# Fitting two helices to a Vibrio immunoglobulin-like domain

A phenylalanine stood out on one strand of our target, an immunoglobulin-like domain-containing protein from Vibrio. Around it lay valines, threonines and charged side chains, and across them lay two helices of an 89-residue minibinder.

The target sequence: MIDTAPEKTTITDTIDVVTVDLSADVATIAEGVDGDNQPNQITYTATLSGGVANNDITVTLANGEEIVIKAGDSSGNVSIDVQDDDVYQDSEIIENNINTVVEGAGNPQLEFLVKAEDTGATVTVA

The starting binder: DEYKRIFLKAKRQHFRNVFLFSKIKKKMSKSERKLAFKLLDNMSNLLQELVKFVMGGSKSKKAKKEFRSIASQFSKVSKRFMKLAKKFQ

Predicted starting complex, target first:
């Protein structure tokens, strides 16, 4: 405890909780390709609530994809193609979420790294 | 303090479970991988609940009982994951 002037109170440790949130770049997307024959894509971004990663952070998503937030960065992303010839392309909702968040190889620097409370990312296929 | 110690223990166990899953998932059927994935997700959600107590949870008897109940749930889900995973080690 640091003791200064009597009125300058008890210093308590600040808890450095870092959360990871998830967002999609669009709320709606069409199946198929653009005029340039490029598949439409959803880009999911995982973002730290504050600061930057000290080690690579691997974020696993409910759809099976991974995002790596590289050391030195506060975010990372992954893009997936929406163009698909499979059977569920009619008026669908593409839902995603954070499944797990893990830091580095065995010696984490962010002791209280967890996913945020609401990491759902929903994209409507129009 | 007790909240911090228990949270960090659970977090280390979750890391080990995620790592183990990465090593065994190709040996699992689709349904087994789906169950394992759900168990890992449940653990991640429980860690998020536990951290709220670390951030500023009350030290009352009621709050400590709630925290320990959540930690017990984490342990149970982790044991279910490990029982499933043991088949593939």
């Amino acid at each position: 405890m640091i003791d200064t002037a009597p009125e300058k109170t008890t210093i308590t440790d600040t808890i450095d909780v870092v959360t990871v949130d998830l967002s999609a770049d669009v709320a709606t997307i069409a199946e198929g390709v653009d005029g340039d024959n490029q598949p439409n894509q959803i880009t999911y971004t995982a973002t730290l609530s504050g600061g930057v990663a000290n080690n690579d952070i691997t974020v696993t998503l409910a759809n099976g994809e991974e995002i790596v937030i590289k050391a030195g960065d506060s975010s990372g992303n992954v893009s997936i193609d929406v163009q698909d010839d499979d059977v569920y392309q009619d008026s669908e909702i593409i839902e995603n979420n954070i499944n797990t968040v893990v830091e580095g190889a065995g010696n984490p620097q962010l002791e209280f790294l967890v996913k945020a409370e609401d990491t759902g990312a929903t994209v409507t296929v129009a | 303090d007790e909240y911090k110690r228990i949270f960090l223990k659970a977090k280390r166990q979750h890391f080990r479970n995620v790592f183990l899953f990465s090593k065994i998932k190709k040996k699992m059927s689709k349904s087994e991988r789906k169950l394992a994935f759900k168990l890992l997700d449940n653990m991640s959600n429980l860690l998020q609940e536990l951290v709220k107590f670390v951030m500023g949870g009350s030290k009352s008897k009621k709050a400590k009982k709630e925290f320990r109940s959540i930690a017990s749930q984490f342990s149970k889900v982790s044991k279910r994951f490990m029982k499933l995973a043991k088949k593939f080690q």

That phenylalanine, the target's F112, touched both helices. Each design made one swap in the binder and was compared with the reference, the best design up to that point. All structures and binding changes came from computation, and none was measured at the bench.

## Helix 2 beside the target's N99

We began with F37H, which was predicted to diminish binding sharply. The binder's F37 had rested against the target's T60, A62 and N99, with a backbone hydrogen bond to N99. With histidine, no reliable complex emerged, perhaps because its smaller, more polar ring suited that patch poorly.

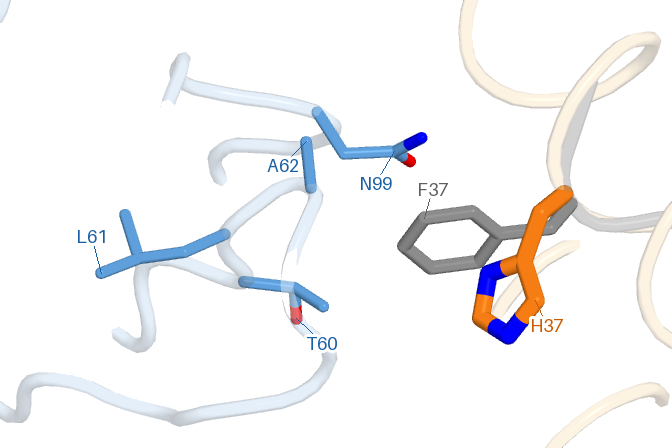
F37H overlaid on the earlier pose near the target's T60, A62 and N99, with the old side chain gray, the new one orange and target residues blue. Only one of the repeated predictions is pictured each time, with dashes for its possible hydrogen bonds; only those that persist from model to model count as bonds in the text.

For F37V, too, predicted binding fell steeply, and the binder's placement became uncertain. Valine is hydrophobic but short. Together, the two swaps suggested that this patch needed a broad nonpolar surface.

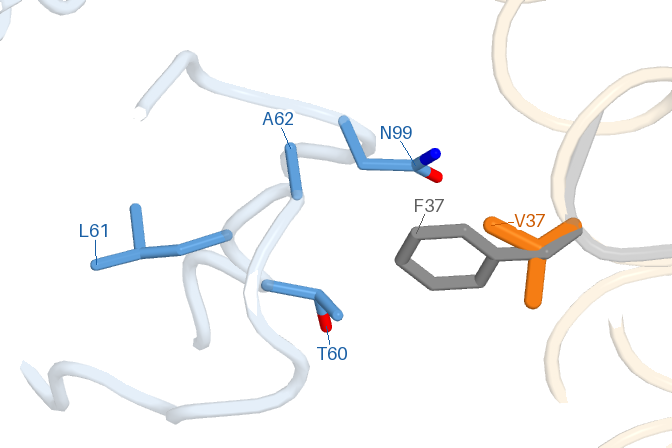
F37V overlaid on the earlier pose beside the target's T60, A62 and N99.

One turn along, D41T was predicted to diminish binding greatly. The aspartate had formed a salt bridge with the target's K115, and the variant had no dependable pose. Threonine both removed a charge and added a branch beside the backbone, so this design could not separate the two effects.

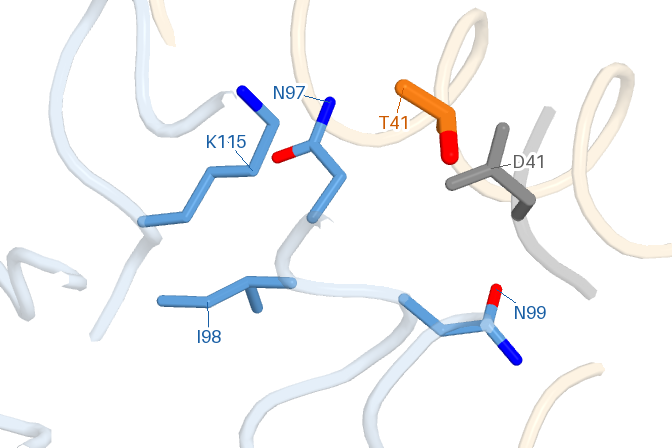
D41T with the target's N99 and K115.

## Helix 1 along the target's backbone

K11Q was predicted to boost binding greatly, and it became the reference. Lysine had leaned on the target's E111 and hydrogen-bonded to the backbone of L110 and E111. Glutamine bonded instead to the backbone of E111 and L113, on either side of F112. An amide can both donate and accept hydrogen bonds, which probably suited the exposed backbone. The binder's F15 also gained contact with the target's E103, and its S44 with T100.

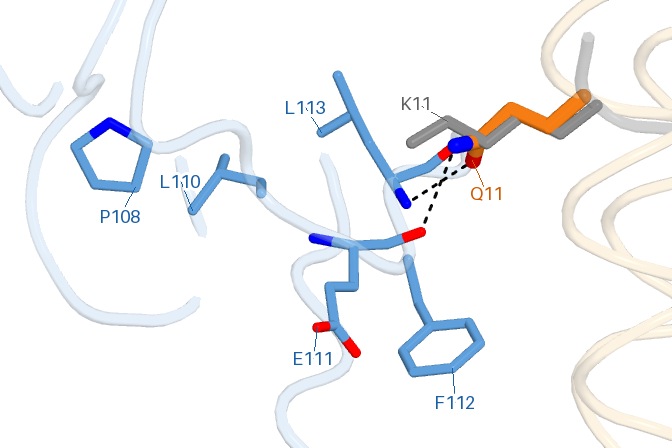
K11Q beside the target's L110, E111, F112 and L113.

A large predicted loss of binding followed F15P. The ring had covered the target's V102 and E103, whereas proline left the complex unresolved. Lacking a backbone NH, proline may well have disrupted helix 1.

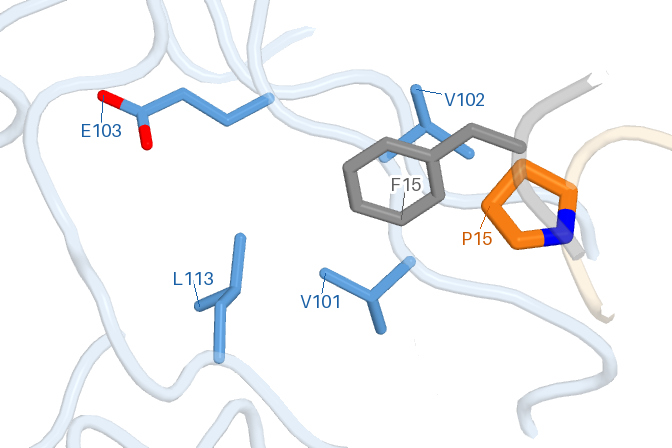
F15P near the target's V102 and E103.

## The faces of both helices

M55K was expected to diminish binding severely. Methionine had nestled against the target's V17, and lysine gave no trustworthy pose. A charge was plausibly unwelcome beside that nonpolar loop residue.

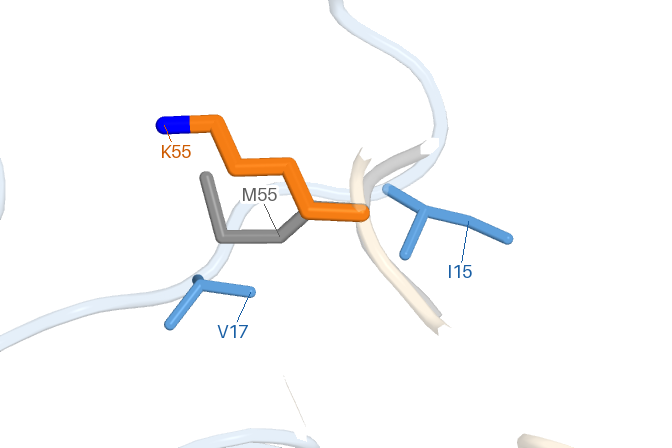
M55K facing the target's I15 and V17.

The conservative swap L40I brought a steep drop in predicted binding. Leucine had only grazed the target's N99 and T100, so contacts did little to explain why the pose became uncertain. Isoleucine branches closer to the backbone, which may have strained helix 2.

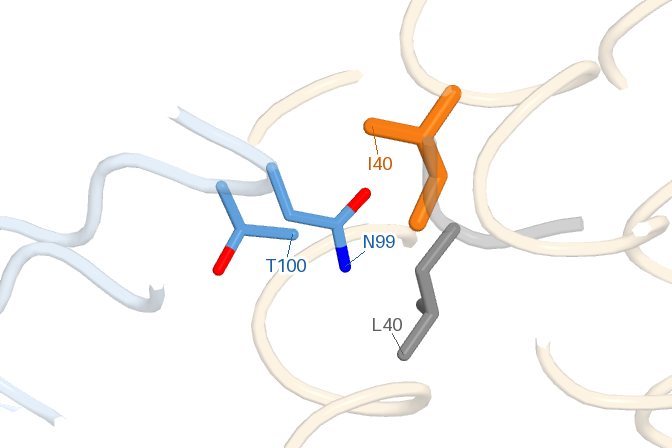
L40I near the target's N99 and T100.

Back on helix 1, F15N was predicted to diminish binding. Asparagine still touched the target's V102 but no longer met E103, and the binder's S44 lost contact with T100. The side chain seemed too short to span this part of the strand.

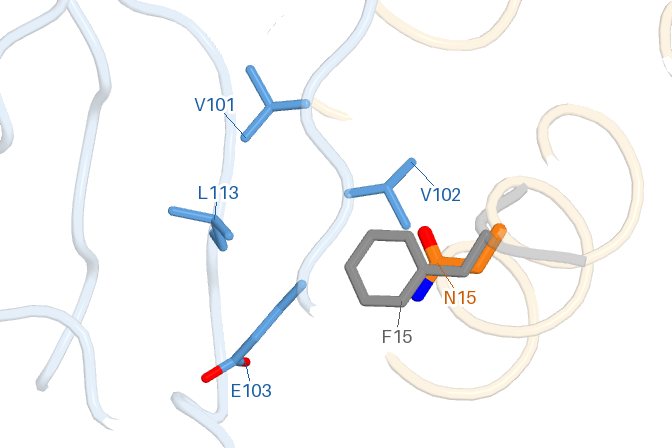
F15N alongside the target's V102 and E103.

With M55Y, modelled binding diminished greatly. Tyrosine kept the target's V17 and added I15, and the binder's K4 gained a salt bridge to E111, but its F37 lost touch with the target's T60. The bulky ring may have nudged helix 2 out of place. Taken with the lysine result, this pointed to a need for something slim and nonpolar.

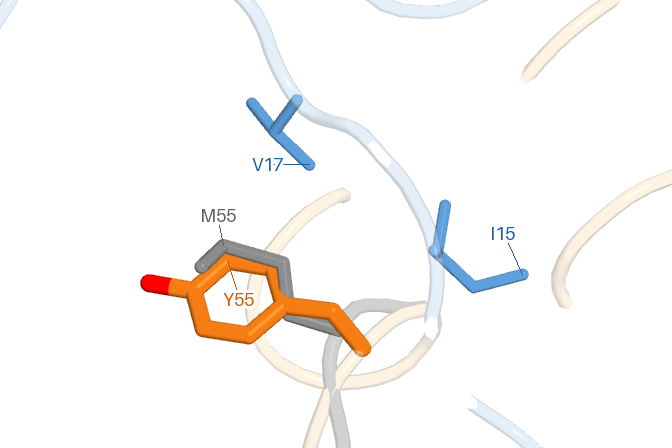
M55Y with the target's I15 and V17.

L47N was also predicted to diminish binding heavily. Leucine had merely brushed the target's V114, yet asparagine yielded no credible complex. The leucine may have mattered more for holding the binder's helices together.

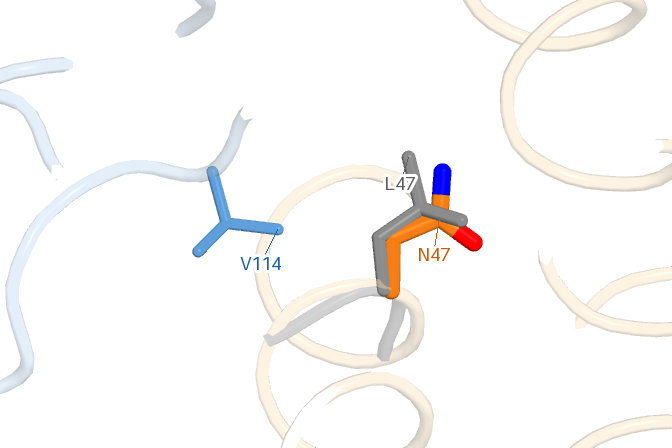
L47N overlaid on the earlier pose near the target's V114.

F15K was predicted to boost binding, and the reference now carried K11Q+F15K. Like the ring, lysine lay against the target's V102, but it also hydrogen-bonded to Q109 and the backbone of E103. Nearby, the binder's K4 formed a salt bridge with the target's E111. Reach seemed to matter more than aromaticity here, with a polar tip adding bonds that phenylalanine could not make.

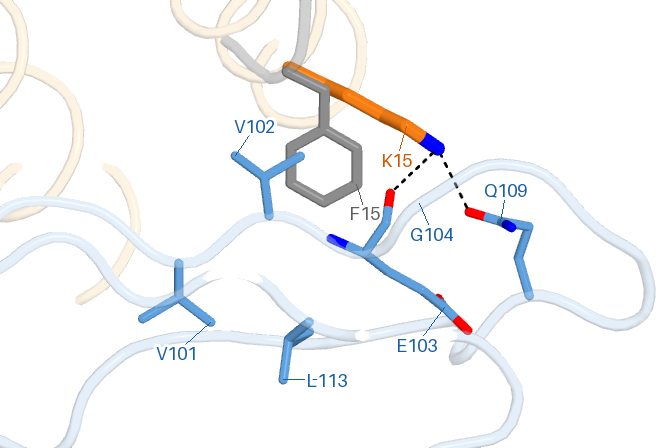
F15K among the target's V102, E103 and Q109.

F21Y added just a hydroxyl, yet it was predicted to diminish binding drastically. The binder's F21 had made no consistent contact with the target, and the variant could not be placed reliably. The interface contacts offered no explanation.

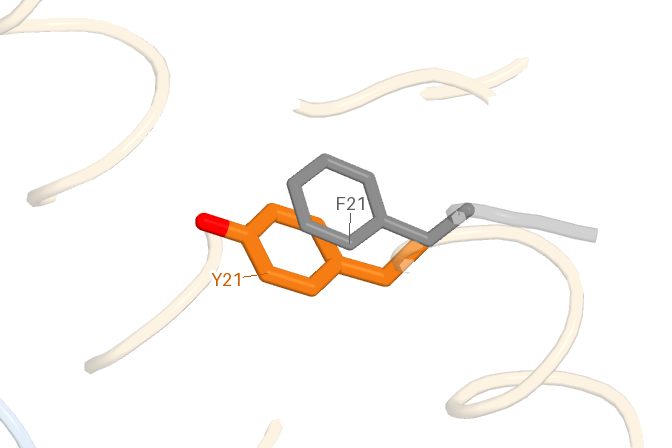
F21Y, with no target residue close enough to be drawn.

L40Q left predicted binding essentially unchanged, so the reference kept its leucine. Glutamine skimmed the target's N99 and T100 just as leucine had. Although isoleucine had been tried in an earlier reference, the contrast suggested that shape counted for more than hydrophobicity here.

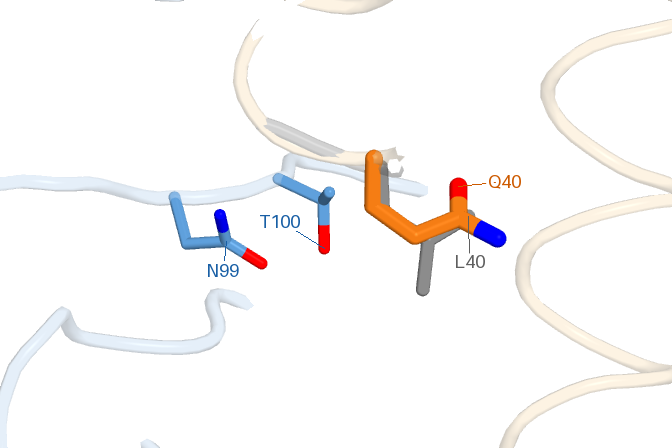
L40Q beside the target's N99 and T100.

## Around the target's F112

Shortening the amide with Q11N was predicted to diminish binding. Asparagine held the bond to the target's E111 backbone and touched F112, but lost the bond to L113. The binder shifted: its K4, F7 and L8 left the target's F112, V114 and E111, respectively, while its N-terminal end met the target's D13 and T14. Asparagine was apparently too short to bridge both backbone sites.

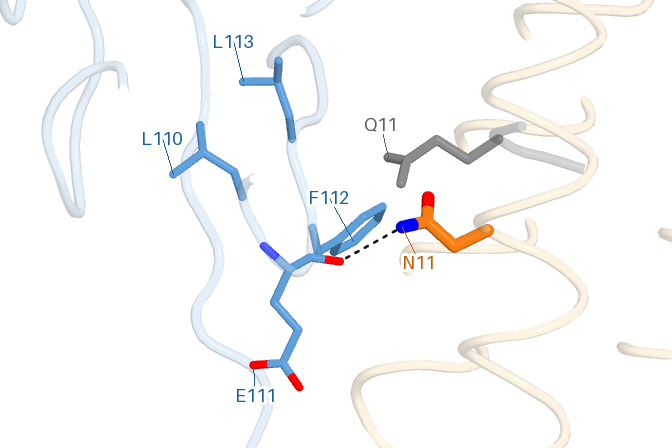
Q11N next to the target's E111, F112 and L113.

The much bulkier Q11W was predicted to diminish binding far more. Tryptophan bonded to the target's E111 backbone and pressed against F112 and L113, but it too lacked the L113 hydrogen bond. The binder moved and shed the same three contacts, with its K4 and F7 now against the target's I15. Of the four residues seen here, only glutamine bonded to both E111 and L113, which likely fixed the helix in position.

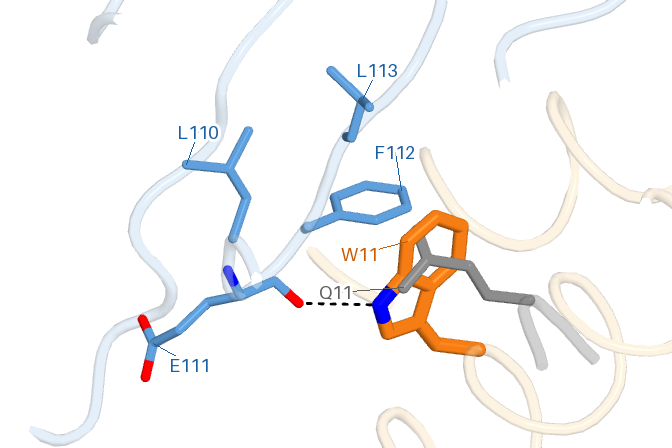
Q11W against the target's E111, F112 and L113.

## Helix 2 opposite the target's K115

D41G was predicted to boost binding and became the reference. Aspartate had touched the target's N99 and paired with K115, whereas glycine made only glancing contact with N99, T100 and K115. The binder's K15 also lost its contact with the target's V102.

These losses did not explain the gain, but they indicated that the salt bridge was dispensable. Threonine's problem may therefore have been crowding, with glycine leaving room for the helix to settle.

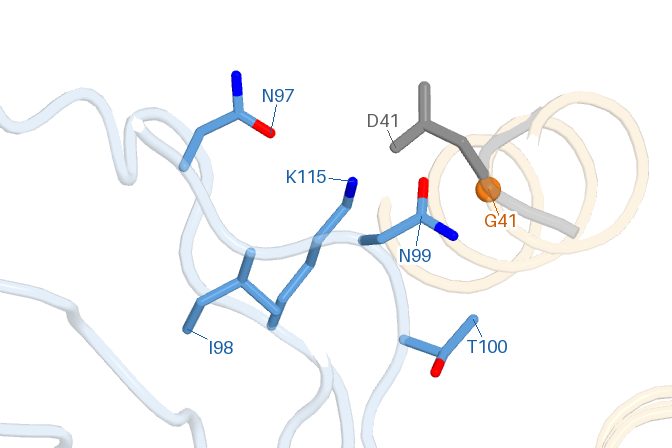
D41G opposite the target's N99, T100 and K115.

## The interface as a whole

The best design overall carried K11Q+F15K+D41G. It was predicted to bind far better than the starting binder, and its interface was modelled with confidence.

Its sequence: DEYKRIFLKAQRQHKRNVFLFSKIKKKMSKSERKLAFKLLGNMSNLLQELVKFVMGGSKSKKAKKEFRSIASQFSKVSKRFMKLAKKFQ

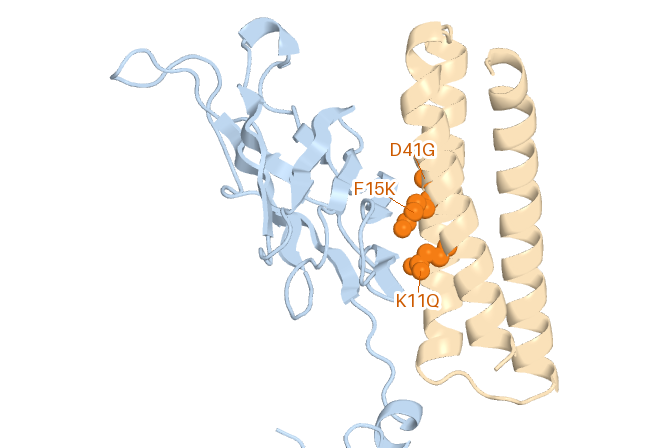
The final complex, with the target pale blue, the binder pale orange and the side chains changed from the start as orange spheres.

On helix 1, the predictions favored polar side chains of the right length: glutamine at 11 for the target's E111 and L113 backbone, and lysine at 15 for Q109 and the E103 backbone. On helix 2, they favored phenylalanine at 37 over the target's T60, A62 and N99, methionine at 55 against V17, and glycine at 41.

Other modelled contacts were never tested by a swap. The binder's F7, L8, V51 and V54 together covered the target's F112, V114 and V17, while its V18 lay on T100 and V102. Its K4 and K52 paired with the target's E111 and E117.

The predictions argued against a shorter or bulkier side chain at binder position 11, proline or asparagine at 15, a smaller residue at 37, branching beside the backbone at 40 or 41, and charge or a bulky ring at 55. They also favored keeping the binder's F21 and L47, even though those residues had little or no contact with the target.